Side-chain chemistry at the interface of a minibinder and a TfoX domain protein

A surface that mixes methionines and phenylalanines with charged side chains sets a binder two tasks: to cover greasy groups, and to leave each nearby charge with either water or a partner. The TfoX N-terminal domain-containing protein from Devosiaceae presents such a site, approached here by a helical minibinder of 69 residues. All structures and binding outcomes below are computed, and none is measured.

Target sequence: MKTAARSSTLDHLVDRIRLLLEGDPRISEKQMFGGLTFLLNGHILVGCKKDGRILLSVGREHNDAALARPGATQMMHRDRPMTGFVWIDADAIEDDDDLADWVRTAERWVAQMPIEAPKPARRAAKPRKTPATR

Starting binder: MSEREGQQLLFRLYFYYGLTEDEYWDFLYNLSEGAFTRRDMRVLRRARRKASPRARRRIRRLMRSRPPR

Backbone model:
Amino acid sequence: MKTAARSSTLDHLVDRIRLLLEGDPRISEKQMFGGLTFLLNGHILVGCKKDGRILLSVGREHNDAALARPGATQMMHRDRPMTGFVWIDADAIEDDDDLADWVRTAERWVAQMPIEAPKPARRAAKPRKTPATR
Amino acid sequence: MSEREGQQLLFRLYFYYGLTEDEYWDFLYNLSEGAFTRRDMRVLRRARRKASPRARRRIRRLMRSRPPR
């Protein structure tokens, strides 16, 4: 048997979301929770799982609306609902348009969050008034 | 500190400052309830000792905005 040419389910899912979010400077990626998570301005946007599911941050106000859509289930922790986070089944995001729609849903919510300064430098990221001494 | 600001800080505590995954989700749940437990406060104090000066200020603000019950 030849070496598998295809990435894992996780790698394929991540690549699809990378393409959707391409060019957005607010986006970063971190390995966490046993998979890869996309962040928007330092807030959890979408977490990718090895089984092809995604975990979406949709916000408490939109939690029930998200659950009403096919393939969405309530994220649970210690048998308690984590209101504001939903799982989307792999089957429900097999179509790129469906995946894009879910990711945009989470983006609209997460973009309302305060920007966590990724660079804790003073207010200016531009060159200093006094030239660097080198 | 708002719930949104708190969520972002908890993510940083998980990734950079020694929270376990279980602690992260426990905190996130209790954050939405508006109060932390005494155990939560002990874990936050532990994380604060490891944190950068900026993060320590944010942790203290979080702790004050969610007093223990």
């Amino acid at each position: 048997m030849k070496t598998a040419a295809r990435s894992s389910t996780l790698d394929h899912l991540v690549d699809r979301i990378r393409l959707l979010l391409e060019g957005d400077p607010r986006i970063s990626e971190k390995q966490m929770f046993g998979g890869l998570t996309f962040l928007l301005n330092g807030h959890i946007l979408v977490g990718c799982k090895k089984d092809g599911r995604i975990l979406l941050s949709v916000g408490r106000e939109h939690n029930d609306a998200a659950l009403a859509r096919p393939g969405a289930t309530q994220m649970m922790h210690r048998d308690r609902p984590m209101t504001g986070f939903v799982w989307i089944d792999a089957d429900a995001i097999e179509d790129d348009d469906d995946l894009a729609d879910w990711v945009r849903t989470a983006e609209r919510w997460v973009a309302q969050m305060p920007i966590e300064a990724p660079k804790p430098a003073r207010r200016a990221a531009k060159p200093r008034k006094t030239p660097a001494t080198r | 500190m708002s719930e949104r600001e708190g969520q972002q800080l908890l993510f940083r505590l998980y990734f950079y400052y020694g929270l376990t995954e279980d602690e992260y989700w426990d905190f996130l749940y209790n954050l939405s309830e508006g109060a932390f437990t005494r155990r939560d406060m002990r874990v936050l104090r532990r994380a604060r000792r490891k944190a950068s000066p900026r993060a320590r200020r944010r942790i203290r603000r979080l702790m004050r905005s969610r007093p223990p019950r």

The first mutant, R54A, is predicted to tie on affinity with the starting design. In the binder's fourth helix, R54 only grazes target P120 and A121, and alanine makes no lasting contact, so the long side chain seems dispensable. Although binder Q8 and R12 gain contacts with target E116, the starting design remains the best design so far.

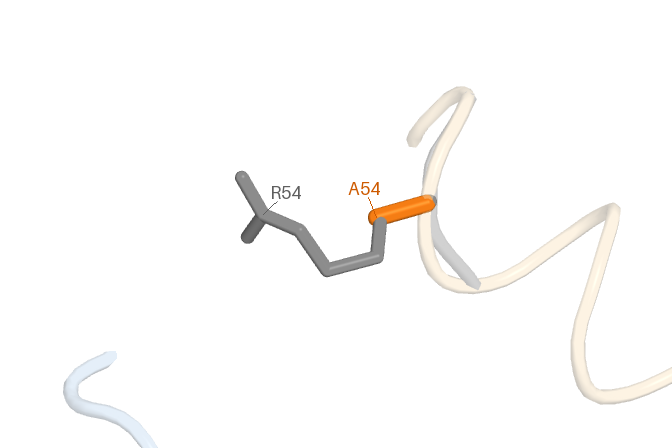
R54A, with the old side chain in gray and the new in orange; target residues, otherwise blue, are too distant to be drawn. The close-ups each come from a single predicted structure, whose polar contacts are dashed; the description keeps to bonds found in a majority of the models.

With Q7R/Y24H, predicted binding goes down. Binder Q7, in the first helix, lies at the edge of target F85 and M113, while Y24, in the second, rests against target F33 and I44. The mutant cannot be placed reliably. A new charge near hydrophobic groups or a more polar ring could each be responsible.

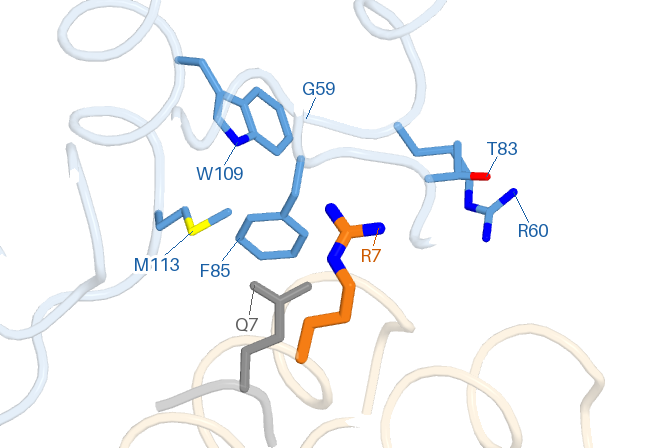
Q7R, with target residues including R60, F85, W109 and M113.

The Q8A/Y14V mutant is expected to keep the affinity of the best design so far. In the first helix, A8 retains the glutamine's contact with target E116 but not H43, and V14 falls short of target M32 and F33, which the tyrosine covers. Binder F15 now reaches target M32, perhaps compensating. Neither mutation is retained.

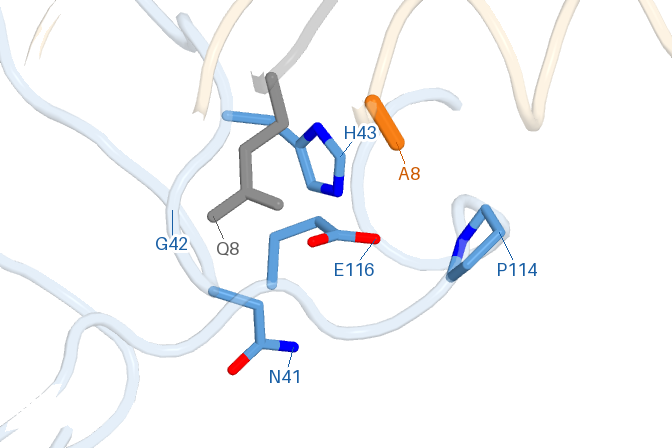
Q8A, with target residues including H43, P114 and E116.

Against the best design so far, Q8N/W25I loses heavily on predicted affinity. Binder W25 projects from the second helix into a largely hydrophobic patch of target F33, L55, M75, H77, M82 and F85. Isoleucine probably cannot fill the space of an indole ring. However, no dependable pose emerges, and shortening Q8 beside target H43 and E116 may also contribute.

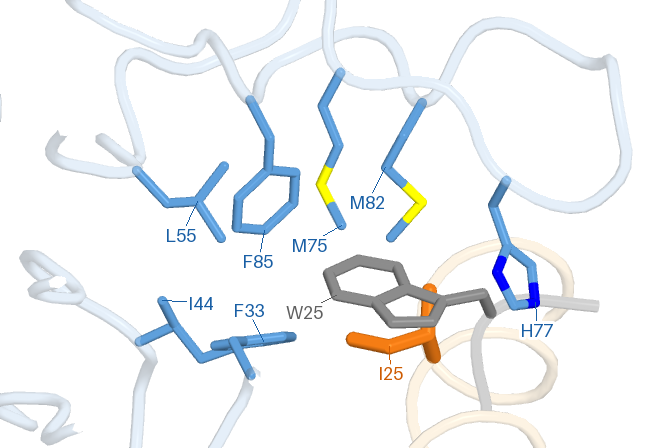
W25I, with target F33, I44, L55, M75, H77, M82 and F85.

For E3Q/W25Y, computed binding falls. Binder E3, early in the first helix, has only marginal contact with target R60, whereas W25 is extensively engaged. Tyrosine remains aromatic but is smaller and brings a hydroxyl to a greasy patch. That is a plausible cost, though the bound arrangement is uncertain and the mutations are not separated.

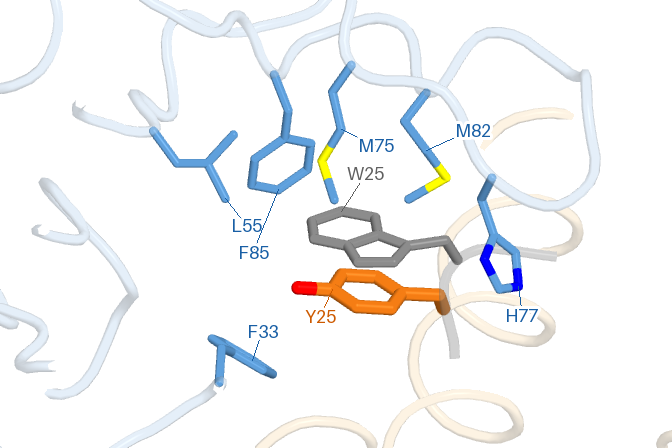
W25Y, with target F33, L55, M75, H77, M82 and F85.

The F11Y/Y24A mutant is predicted to hold its affinity. In the first helix, F11 lies against target M32, L39 and I44, while Y11 keeps L39 and both touches and hydrogen-bonds to target K30. Binder A24 retains target F33 but loses I44. The pose shifts, suggesting an even trade of interactions, and the mutant is set aside.

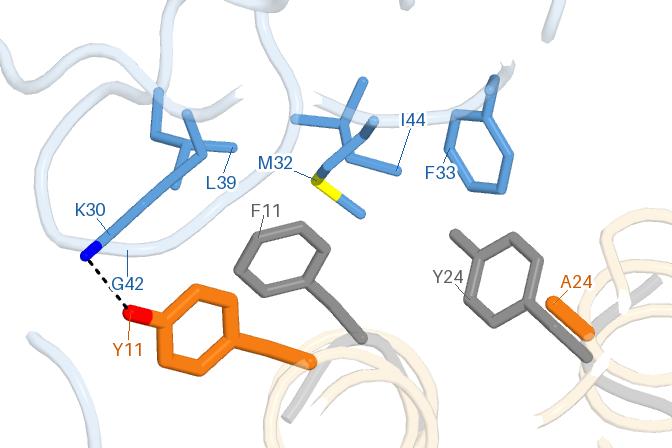
F11Y/Y24A, with target K30, M32, F33, L39, G42 and I44.

Y24M ties with the best design so far on modelled affinity. The flexible, hydrophobic methionine still meets target F33 but gives up I44. Meanwhile, binder F15 takes over target M32 and L39 from binder F11, so neighbouring side chains appear able to share this surface. Tyrosine is kept.

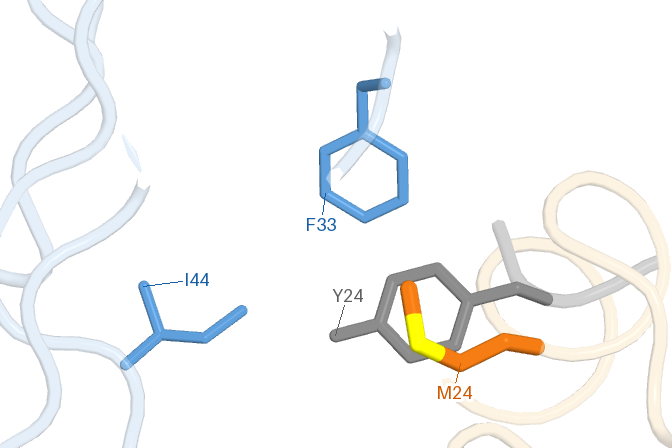
Y24M, with target F33 and I44.

With Y24T, predicted binding stays put. Threonine holds neither target F33 nor I44, and binder L28 also loses target M82 and F85, although F15 again gains target M32 and L39. A large ring thus seems unnecessary at position 24, but removing it brings no advantage to carry forward.

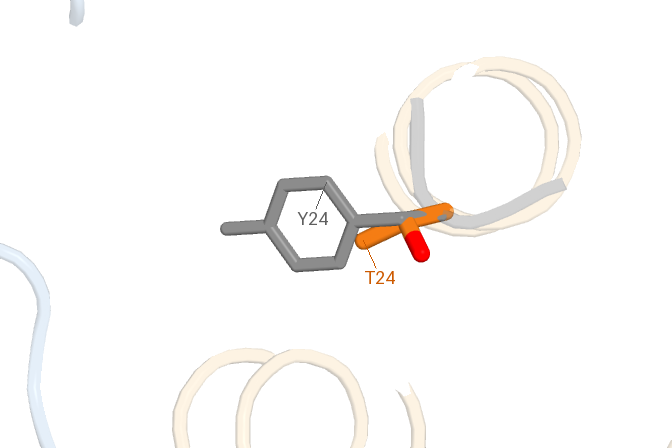
Y24T, with no target residue near enough to be drawn.

The D22H/D26K mutant is expected to lose much of its affinity. Both aspartates, in the second helix, contact target H77, and D26 hydrogen-bonds to it while forming salt bridges with target R78 and R80. The mutant has no reliable pose. Removing both acids and adding lysine beside these arginines probably turns attraction into repulsion, though each mutation's share is unknown.

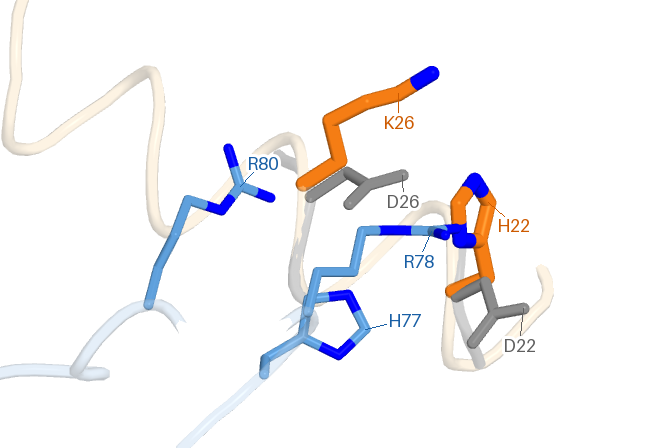
D22H/D26K overlaid on the earlier pose, with target H77, R78 and R80.

Compared with the best design so far, D26Y/R58K loses on predicted affinity. Tyrosine cannot replace the salt bridges from D26 to target R78 and R80. In the fourth helix, lysine preserves the charge with which R58 pairs with target E116, but has less reach. Either could matter, and the mutant's placement is too uncertain to decide.

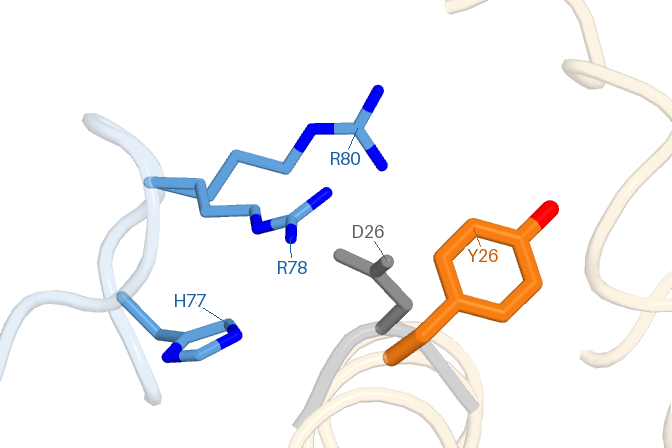
D26Y, with target H77, R78 and R80.

For E21V/Y29K, computed binding drops sharply. Along the second helix, E21 leans on target F33 and Y29 lies against target R80 and M82. No convincing complex is obtained for the mutant. Lysine would put a positive charge beside an arginine, and branched valine may suit the helix poorly, but both explanations are inferences.

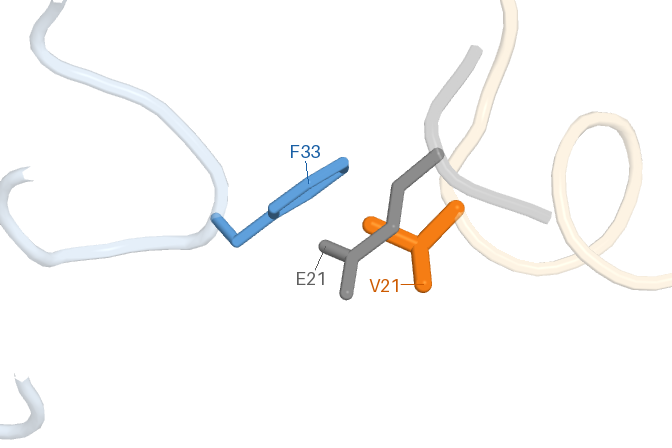
E21V overlaid on the earlier pose, with target F33.

The E3D/R54K mutant is predicted to bind about as well as the starting design, which remains the best so far. Both mutations conserve charge at the rim of the interface. The faint contacts of E3 with target R60, and of R54 with target P120 and A121, lapse without apparent cost.

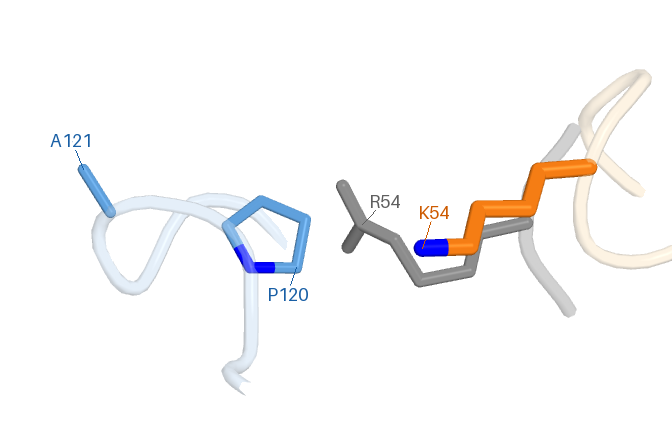
R54K, with target P120 and A121.

Against the best design so far, Q8A/S32Q wins on predicted affinity by a wide margin. In the second helix, S32 scarcely reaches target R60, whereas the longer glutamine lies against it and hydrogen-bonds to the backbone of target T83. A8 again keeps target E116 and loses H43. Elsewhere, binder E3 meets target R60, Q7 meets target M113, and R12 forms a salt bridge with target E116. The amide's added reach is an attractive explanation, but neither mutation is tested alone. Both are carried forward.

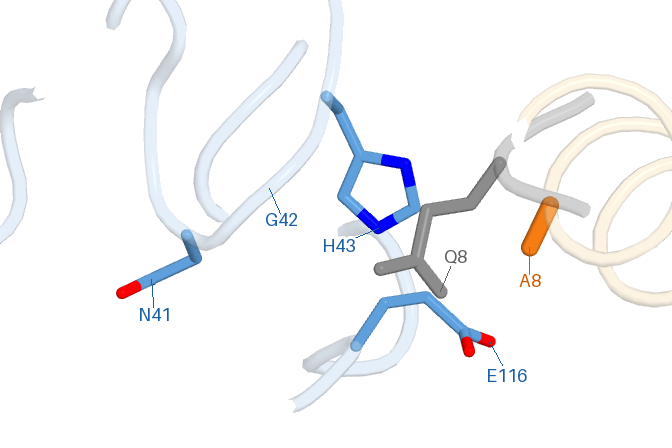
Q8A, with target N41, G42, H43 and E116.

With R4L/Y14F added to this new design, predicted binding is essentially unchanged. In the first helix, L4 preserves the arginine's contact with target W109 and adds P114, while F14 covers target M32 and F33 as tyrosine does. Nonpolar surface seems sufficient at both positions, and neither mutation is adopted.

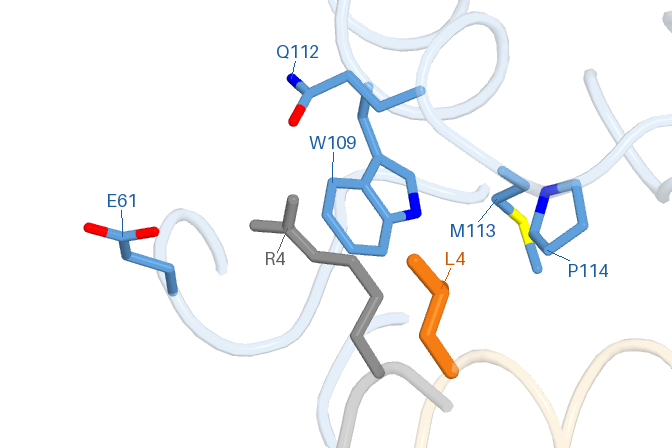
R4L, with target residues including W109, M113 and P114.

The F27L mutant is expected to gain greatly in affinity. Neither phenylalanine nor leucine at this second-helix position touches the target persistently, and binder E3 loses its packing against target R60, so the contacts do not explain the gain. Leucine may fit better within the binder's own fold. The mutation joins Q8A/S32Q in the best design so far.

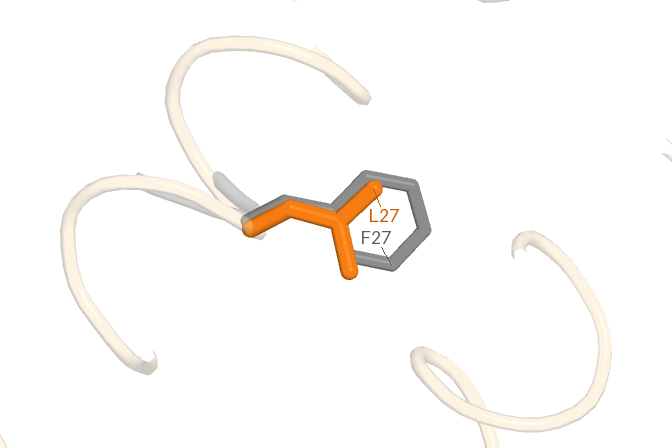
F27L, with no target residue near enough to be drawn.

Against that design, F15L/R66Y wins on predicted affinity. In the first helix, L15 keeps the phenylalanine's contact with target K30 but releases M32, while loop position 66 has no stable target contact before or after. Binder Y16 and Y17 now meet target P120 and R4 meets target M113, as binder F11 and Y24 lose target F33. This redistribution may help, but cannot be assigned to either mutation. Both are kept.

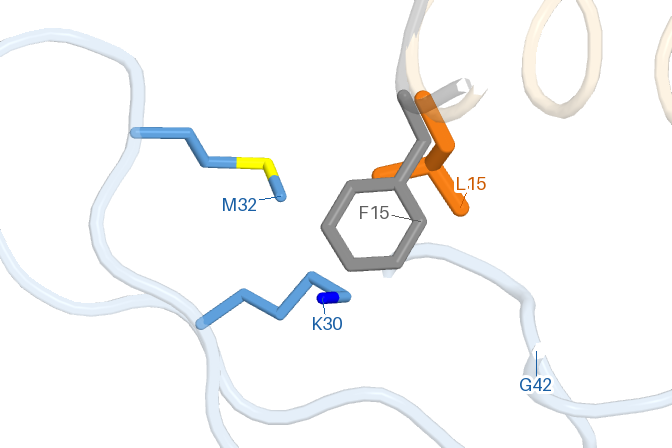
F15L, with target K30, M32 and G42.

The best design overall is therefore Q8A/F15L/F27L/S32Q/R66Y, which has a confidently modelled interface and is predicted to bind far better than the start.

Final binder: MSEREGQALLFRLYLYYGLTEDEYWDLLYNLQEGAFTRRDMRVLRRARRKASPRARRRIRRLMRSYPPR

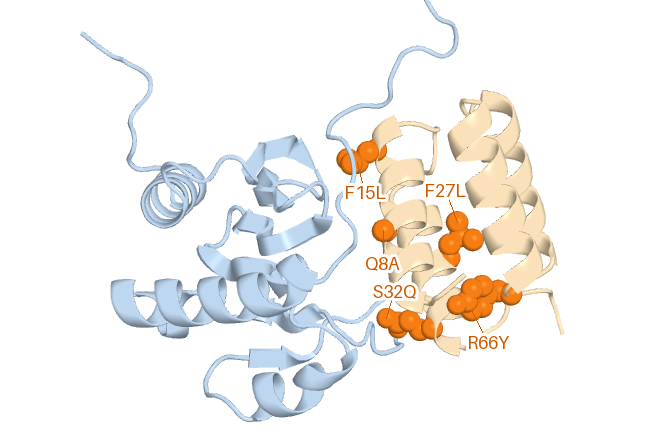
The final complex, with the target in pale blue, the binder in pale orange and the side chains that differ from the start as orange spheres.

For this target, the predictions favor a hydrophobic centre bordered by matching polar groups. Binder W25 fills the patch around target L55, M75 and F85, supported by L28 and Y29 on target M82, while an aromatic residue at binder position 11 covers target L39. At the border, the favored design places acidic D26 beside target H77 and R78, basic R12 and R58 beside target E116, and the long amide of Q32 at the backbone of target T83, together with a small A8. Leucine is strongly preferred to phenylalanine at binder position 27 despite making no steady contact, and L15 and Y66 are favored as a pair. Binder positions 3, 4, 14, 24 and 54 tolerate some variation. The changes to avoid, each inferred from paired mutations, are shrinking W25, removing the acid at position 26, and introducing positive charge near target R78 and R80.